# Mutating a minibinder against a bacterial HxlR-type protein

The target is a bacterial HTH hxlR-type domain-containing protein.

Target sequence: MVNEAADDSEICCPSRLVLDRIGDKWSVLIVLNLGDGPKRFSELRGVLHHVTPKVLTYTLRGMERDGLLTRTVFAEVPPRVEYELTPLGHSLRPVMEPITTWAEEHVDEVLSLRKAHDTRSADEFAG

Starting binder: MTRLEELKAKARELYKQYKEAYKAGDQKGIEKVVDAVIDLAAETDEFDLDDMFGLMYAYYPNQ

Predicted starting complex, target first:
Amino acid sequence: MVNEAADDSEICCPSRLVLDRIGDKWSVLIVLNLGDGPKRFSELRGVLHHVTPKVLTYTLRGMERDGLLTRTVFAEVPPRVEYELTPLGHSLRPVMEPITTWAEEHVDEVLSLRKAHDTRSADEFAG
Amino acid sequence: MTRLEELKAKARELYKQYKEAYKAGDQKGIEKVVDAVIDLAAETDEFDLDDMFGLMYAYYPNQ
């Protein structure tokens, strides 16, 4: 009998996979910006400042794979593609909103404390 | 120009595939072509999905 239960390094805590998604800023921003309805790729790109088409594509595909949104292809000429939150994706919004609110409310304090830390380290180095 | 000409050639082929699926009412075929367009757009890291649809239509406006 072998005591070699499968190494759990790859499948350790399933909820961590979801937390990784929650911790991805582009995924958070996409959930929040789809809260009021479906959007086209270019509409998302327009509100997600500095996101590249490659990063947005991979993020949307990951979110689709995770069941947080769906892609709908309308058979038109040219085709129209929209992304929309699933019920699961919508359920994530009230979880993410307090996190972003906290970040917005405390960013100045965090930056101030970071500056103080960096200044103290520089003063100790200079002597 | 060679890079843009290569992109246009790939877009032209994808549009032919789209047109066949569209005329056949083949929704799965349409979605497969859209996936390929998404991949092509991502490779450029400059043109997005909607840009690629515009390029496909402008180059081959006939159905």
């Amino acid at each position: 009998m072998v005591n070699e239960a499968a190494d759990d390094s790859e499948i350790c805590c399933p909820s961590r996979l979801v937390l990784d998604r929650i911790g991805d800023k582009w995924s958070v921003l996409i959930v929040l910006n789809l809260g009021d309805g479906p959007k086209r790729f270019s509409e998302l790109r327009g509100v997600l400042h500095h996101v590249t088409p490659k990063v947005l594509t991979y993020t949307l595909r990951g979110m689709e794979r995770d069941g947080l949104l769906t892609r709908t292809v309308f058979a038109e000429v040219p085709p129209r593609v929209e992304y929309e939150l699933t019920p699961l994706g919508h359920s994530l919004r009230p979880v993410m909103e307090p996190i972003t609110t906290w970040a917005e409310e405390h960013v100045d304090e965090v930056l101030s404390l970071r500056k103080a830390h960096d200044t103290r380290s520089a003063d100790e180095f200079a002597g | 120009m060679t890079r843009l000409e290569e992109l246009k050639a790939k877009a032209r082929e994808l549009y032919k595939q789209y047109k066949e699926a569209y005329k056949a009412g083949d929704q799965k075929g349409i979605e497969k072509v859209v996936d390929a367009v998404i991949d092509l757009a991502a490779e450029t890291d400059e043109f997005d999905l909607d840009d690629m649809f515009g390029l496909m239509y402008a180059y081959y406006p006939n159905q």

Every structure and binding outcome described here comes from computation rather than experiment.

## 1. Y18L, I30T, F47N, D48G

Binder Y18 hydrogen-bonds to the target's E76 backbone, I30 rests on target A75, and F47 grazes target P53. Binder D48 lies against target F41, R45 and P53, forming a salt bridge with R45.

Checked in silico, this mutant looks like a large downgrade, so the starting binder remains the working design. No reliable pose emerges. Losing the polar contacts of Y18 and D48 is a plausible cause, but the four mutations cannot be separated.

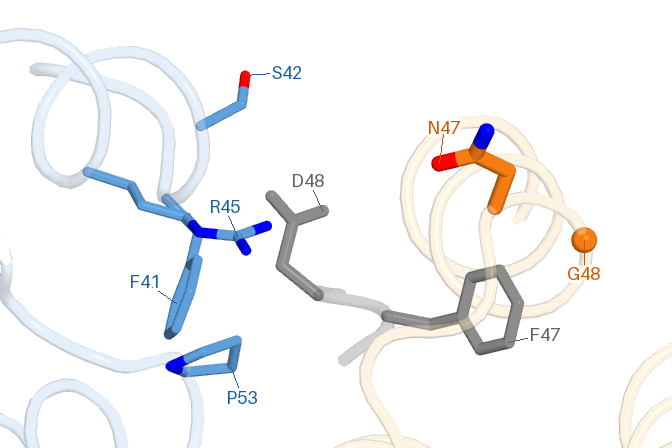
D48G and F47N are overlaid on the earlier pose near target F41, R45 and P53, with old side chains gray, new ones orange and target residues blue. These views use one predicted model apiece and draw its polar contacts as dashes; some don't hold up in repeat predictions, and the text doesn't count them.

## 2. Y18K, I30L, A42G, D48I

Binder Y18, I30 and D48 change again, along with A42, which sits against target T57.

These mutations sharply lower predicted affinity and are dropped. The binder again cannot be placed with confidence. Isoleucine cannot pair with target R45 as aspartate does, and lysine has no ring to lay on target P79, so either loss may contribute.

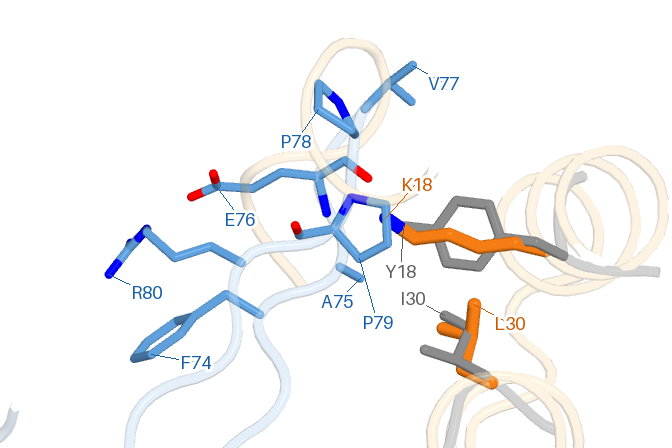
Y18K and I30L are overlaid on the earlier pose near target A75, E76 and P79.

## 3. E31D, A42L, E46D, F53M

Binder E31 touches target V73, A42 meets target T57, and F53 covers target P79 and V81. The backbone of binder E46 hydrogen-bonds to target R45.

The computed verdict is weaker binding than the working design. L42 reaches target Y58, but D31 and D46 make little contact and M53 keeps only P79. Binder D35 also loses its bonds to target R61, perhaps because helix 2 shifts.

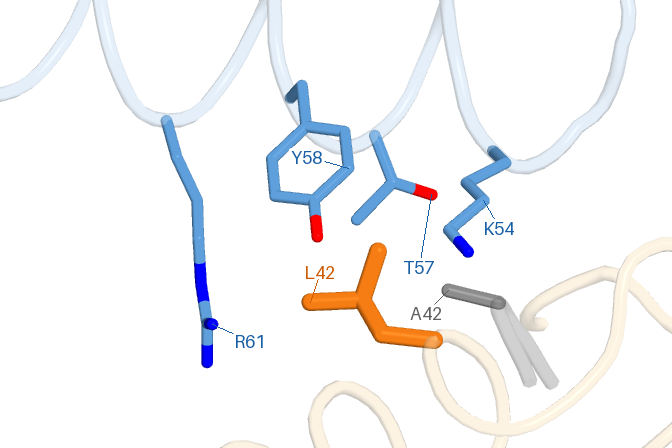
A42L is shown with target K54, T57, Y58 and R61.

## 4. Y22T, E31F, D45Y, Y57F

Binder Y22 lies on target A75 and V77, E31 on target V73, and Y57 on target V77 and P78. In the binder's loop, D45 hydrogen-bonds to target T52 and the K54 backbone.

In silico, this looks like a downgrade. Both phenylalanines keep the old contacts, and F57 adds target P79. However, T22 loses touch, Y45 forms neither hydrogen bond, and binder Q27 releases the target's V73 backbone. These losses probably outweigh the added packing.

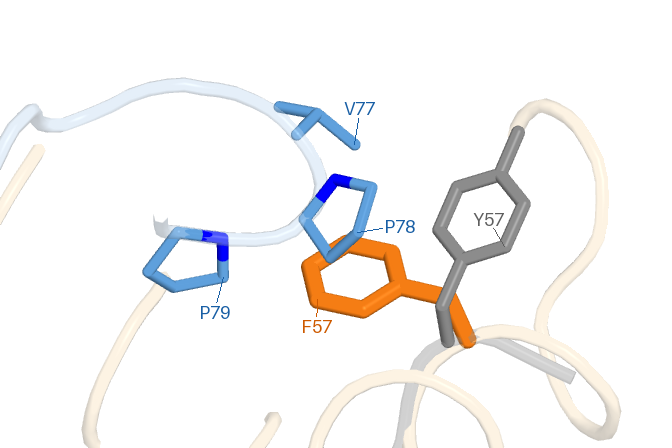
Y57F is shown with target V77, P78 and P79.

## 5. I30V, D35E, F53L

On binder helix 2, I30 touches target A75 and D35 pairs with target R61 and R71. On helix 3, F53 contacts target P79 and V81.

Introducing these mutations raises predicted affinity, and the mutant becomes the working design. V30 keeps A75, E35 keeps both salt bridges, and L53 keeps P79. A few contacts disappear, including the salt bridge from binder D51 to target R45, so the contacts do not explain the gain.

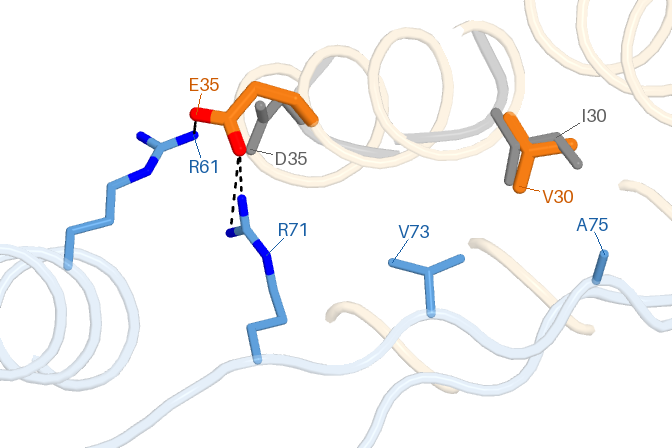
D35E and I30V appear beside target R61, R71, V73 and A75.

## 6. Y18V, D39W

Binder Y18 holds the target loop at E76 and P79, while D39 forms a salt bridge with target R61.

Binding is predicted to weaken, and the working design stands. V18 only brushes P79, and W39 lies against target Y58 and R61 with no charge to offer. The new packing apparently fails to repay a lost hydrogen bond and salt bridge.

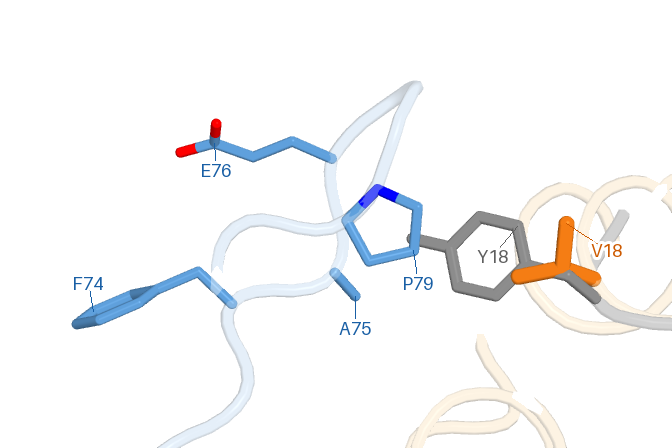
Y18V is shown with target A75, E76 and P79.

## 7. Y22F, Q27H, D45S, L53F

Binder Y22 contacts target A75 and V77, and Q27 hydrogen-bonds to the target's V73 backbone. Binder D45 now only grazes target P53, and L53 rests on target P79.

The modelled result is a large downgrade. F22 and S45 behave like their predecessors and F53 regains target V81, but H27 makes no lasting contact. Binder V30 and E31 also leave target A75 and V73, suggesting that the start of helix 2 loosens its hold.

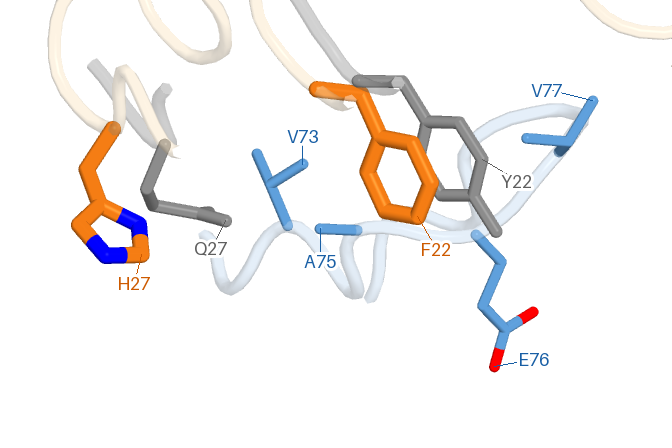
Y22F and Q27H appear beside target V73, A75 and V77.

## 8. Y15K, E31M, A42M, L53W

Binder Y15 skims target V77, while E31, A42 and L53 touch target V73, T57 and P79, respectively.

These mutations lower expected affinity and are discarded. K15 has no stable partner, the other three keep theirs, and M42 adds target K54. Binder V34 loses target P79, so the larger side chains may disturb neighboring packing.

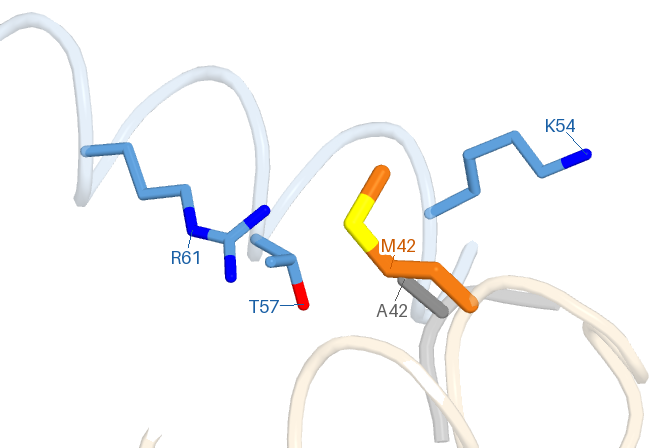
A42M is shown with target K54, T57 and R61.

## 9. Y18M, D39Q

This mutant replaces binder Y18, which bonds to the target's E76 backbone, and D39, a charged partner of target R61.

The prediction is weaker binding than the working design. M18 touches target P79 without the backbone bond, and Q39 offers R61 a neutral hydrogen bond. Binder Y22 picks up the E76 backbone, which apparently does not make up for the losses.

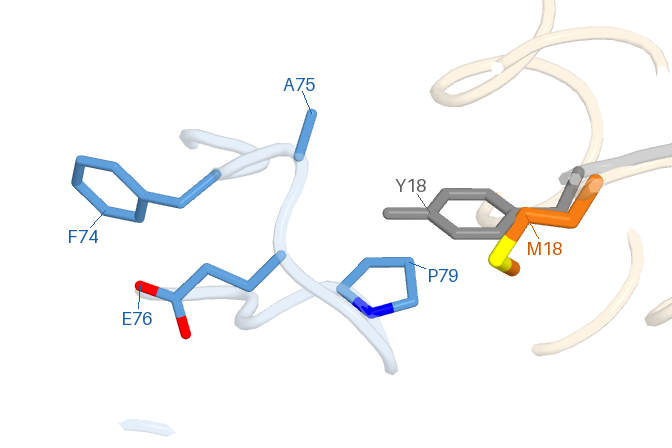
Y18M is shown with target A75, E76 and P79.

## 10. Y18W, I38W, L49Y

Binder Y18 meets target E76 and P79, I38 leans on target R71, and L49 in helix 3 nestles against target F41 and V81.

Checked computationally, this is a severe downgrade, with no trustworthy pose. All three side chains grow, so crowding is a reasonable guess, though no single mutation can be blamed.

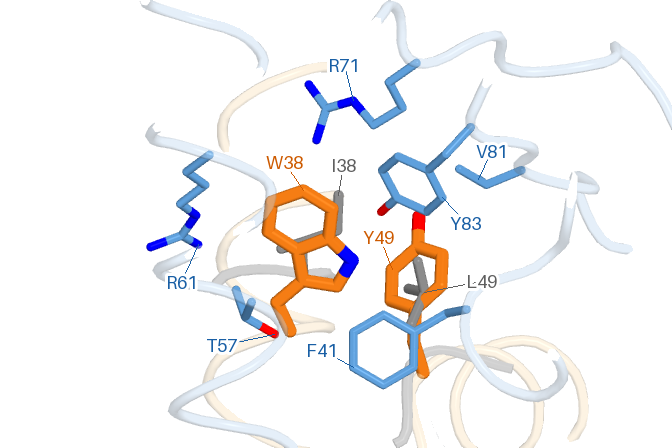
I38W and L49Y are overlaid on the earlier pose near target F41, R71 and V81.

## 11. E35D, D39E, L53F

Binder E35 bridges target R61 and R71, D39 pairs with R61, and L53 touches target P79.

Introducing this set lowers predicted affinity. E39 keeps its salt bridge and F53 adds target V81, but D35 pairs only with R71. Since total charge is unchanged, the placement of the acids may matter, although the phenylalanine could also contribute.

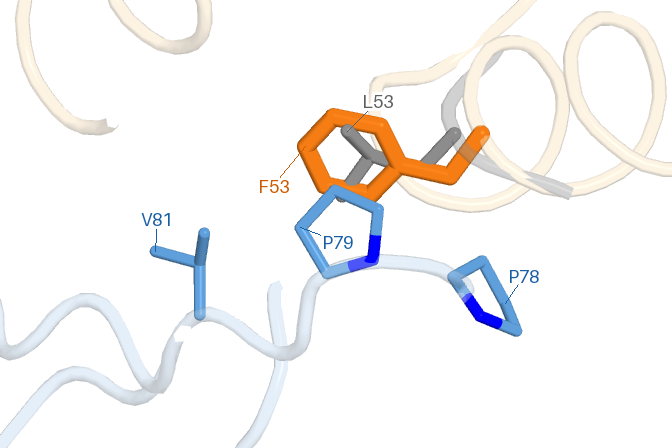
L53F is shown with target P78, P79 and V81.

## 12. I38A, A42S, D48S

Binder I38 and A42 contact target R71 and T57, respectively, and D48 sits among target F41, R45 and P53.

Computed binding is far weaker, and the pose is too uncertain to interpret. Alanine gives up hydrophobic bulk at position 38 and serine removes the charge facing R45, so two supports may be failing together.

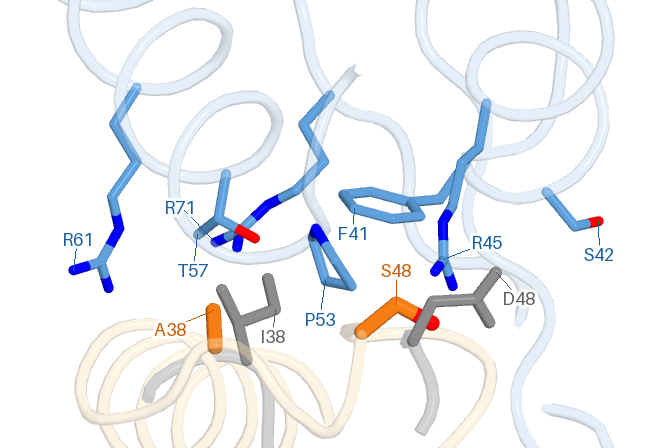
D48S and I38A are overlaid on the earlier pose near target F41, R45, R61 and R71.

## 13. A42N, L49F

Binder A42 faces target T57, and L49 contacts both target F41 and V81.

In silico, the pair looks like a downgrade. N42 gains a hydrogen bond to T57, but F49 loses F41. A rigid ring may fit here less well than leucine, or asparagine may be too large for position 42.

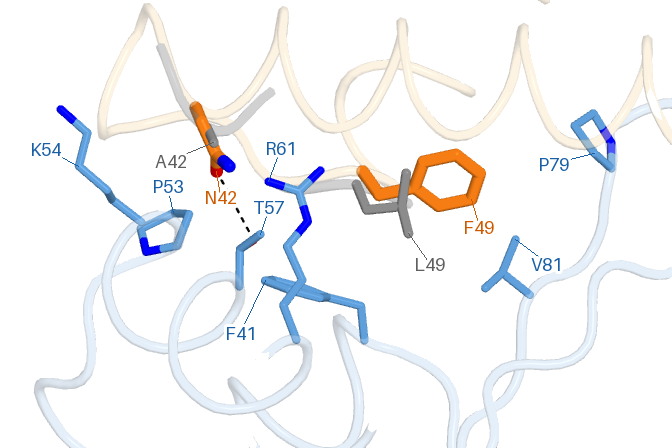
A42N and L49F appear beside target F41, T57 and V81.

## 14. A9Q, A42G, E43Q, G54L

Of these binder residues, only A42 has a steady partner, target T57. A9, E43 and G54 lie on helices 1, 2 and 3.

The mutations raise predicted affinity, and all four enter the working design. G42 and Q43 only brush the target, while Q9 and L54 make no lasting contact. Binder D45, however, now lies against target K54 and bonds to its backbone. Less bulk at position 42 might let the loop settle, but that effect is not isolated.

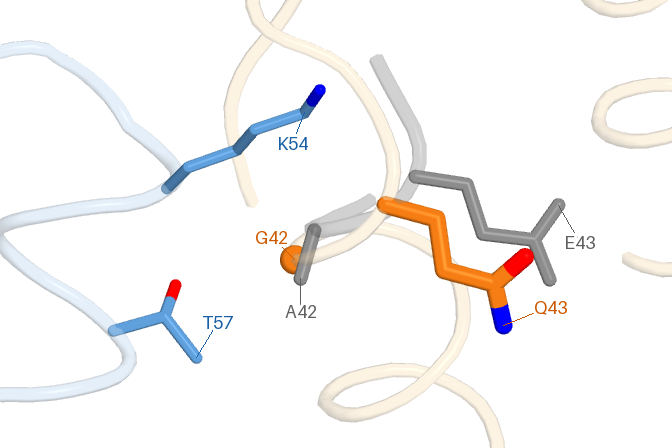
A42G and E43Q appear beside target K54 and T57.

## 15. I38Q, Q43W, T44Q

Binder I38 rests against target R71. Binder Q43 and T44 both skim target K54, and T44 also grazes target P53.

Modelled binding weakens relative to the working design. Q38 hydrogen-bonds to target T57, R71 and Y83, but W43 and Q44 find no partner, and binder D45 loses packing against P53 and K54. Burying a polar group means stripping away its water, which may cancel the benefit of the new bonds.

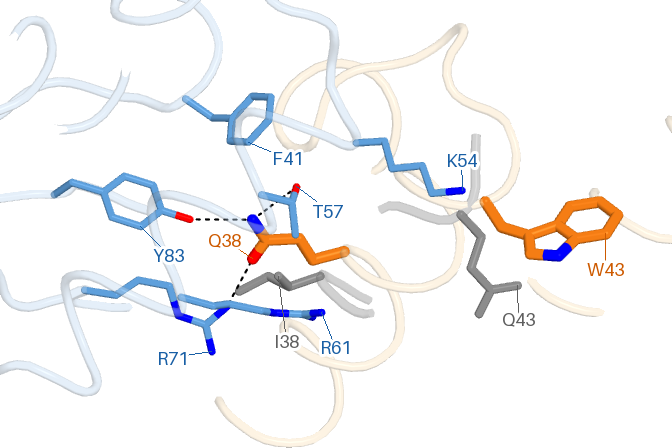
I38Q and Q43W appear beside target K54, T57, R71 and Y83.

## 16. Y15W, K19W

On binder helix 1, Y15 lightly touches target V77 and P79, and K19 has no regular contact.

This looks like an upgrade in silico, and both mutations are carried forward. W15 settles against V77 and W19 grazes it, although binder Y18 loses its packing with target E76. The broad rings probably cover the hydrophobic part of this target loop better.

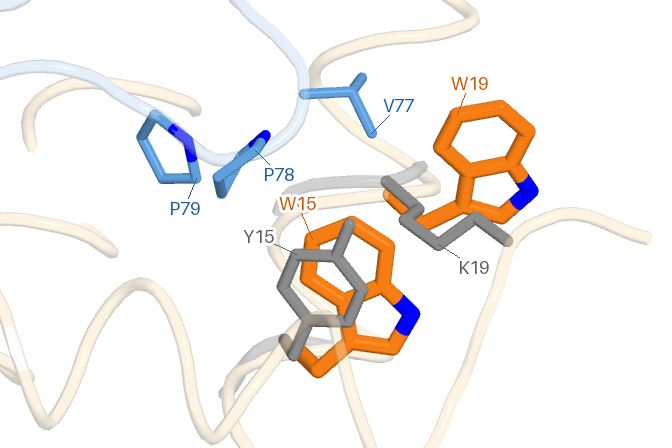
Y15W and K19W appear beside target V77, P78 and P79.

## 17. M1P, E35D, L55V, Y59G

Binder E35 pairs with target R61 and R71. M1, at the binder's N-terminus, and L55 and Y59 in helix 3 make no steady contact.

Introducing these mutations raises expected affinity, giving a new working design. D35 keeps both salt bridges and adds a hydrogen bond from its own backbone to R61, against which binder I38 now also rests. The shorter acid may draw helix 2 closer. Yet E35D was also part of the unsuccessful mutant 11, so any benefit seems to depend on context.

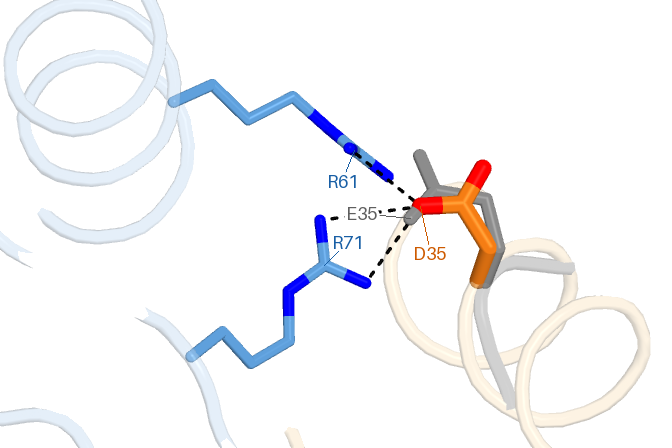
E35D is shown with target R61 and R71.

## 18. Y22R, D35E, D39Q, L54Q

Binder Y22 lies along target A75, E76 and V77. Binder D35 pairs with target R61 and R71, D39 pairs with R61, and L54 skims target P78.

Predicted binding is about unchanged, so the working design stays. R22 keeps A75 and V77 and bonds to the A75 backbone. E35 retains both salt bridges, but Q39 scarcely reaches R61. A gain at the target loop may offset losses around that arginine.

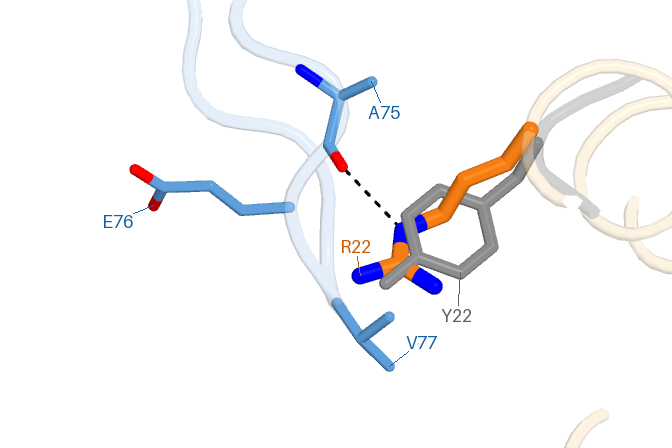
Y22R is shown with target A75, E76 and V77.

## 19. V30I, I38E, Q43E, Y57F

Binder V30 touches target A75, and I38 contacts target R61 and R71. Binder Q43 grazes target K54, and Y57 covers target V77 and P78.

Checked in silico, this is a downgrade and is not kept. I30 and F57 preserve their contacts, while E43 loses touch. E38 pairs with both arginines and bonds to target Y83, but binder D35 loses R61. The neighboring acids may be competing for the same partner.

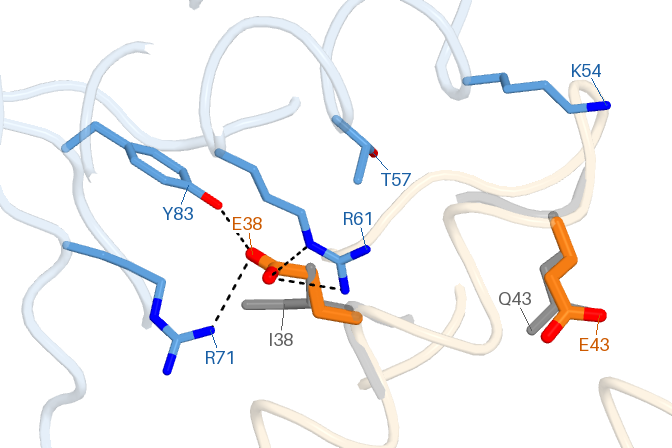
I38E and Q43E appear beside target K54, R61, R71 and Y83.

## The final design and what this target wants

The best design is mutant 17, which builds on mutants 5, 14 and 16. Its modelled interface is confident, and it is predicted to bind far better than the starting binder.

Final sequence: PTRLEELKQKARELWKQYWEAYKAGDQKGVEKVVDAVIDLAGQTDEFDLDDMLLVMYAGYPNQ

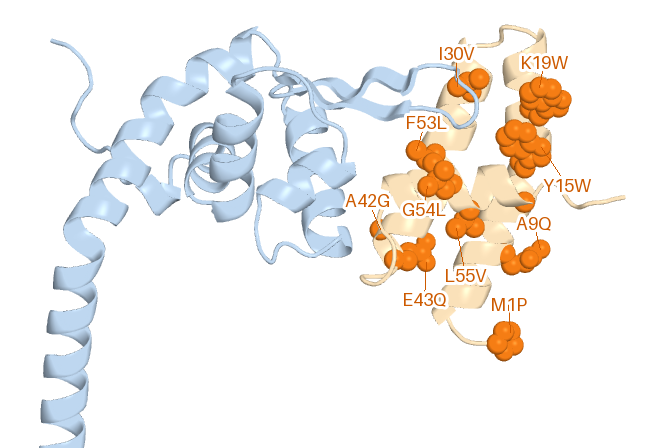
The final complex shows the target in pale blue and the binder in pale orange, with side chains that differ from the start as orange spheres.

Along the target's V73 to P79 stretch, the predictions favor hydrophobic cover combined with hydrogen bonds to the backbone. Binder Y18 and Q27 supply those bonds, while Y22, V30, V34, L53 and Y57 provide packing. Tryptophans at binder positions 15 and 19 help as a pair.

Facing target R61 and R71, they favor an acid at binder position 35 that reaches both arginines, supported by D39 and a hydrophobic I38. A small residue at binder position 42 appears to suit target T57, with binder D45 holding the target's K54 backbone nearby.

Around target F41 and R45, they favor an acidic D48 and an aliphatic L49 in the binder. Binder D50 bonds to target R40 and S42, although it is never varied.

The predictions argue against replacing binder Y18, I38, D48 or L49, or enlarging position 42. Every mutant that does so fares worse, though always with other mutations present. They also caution against trading packing for extra polar bonds at position 38, where both glutamine and glutamate find new partners in designs with weaker predicted binding.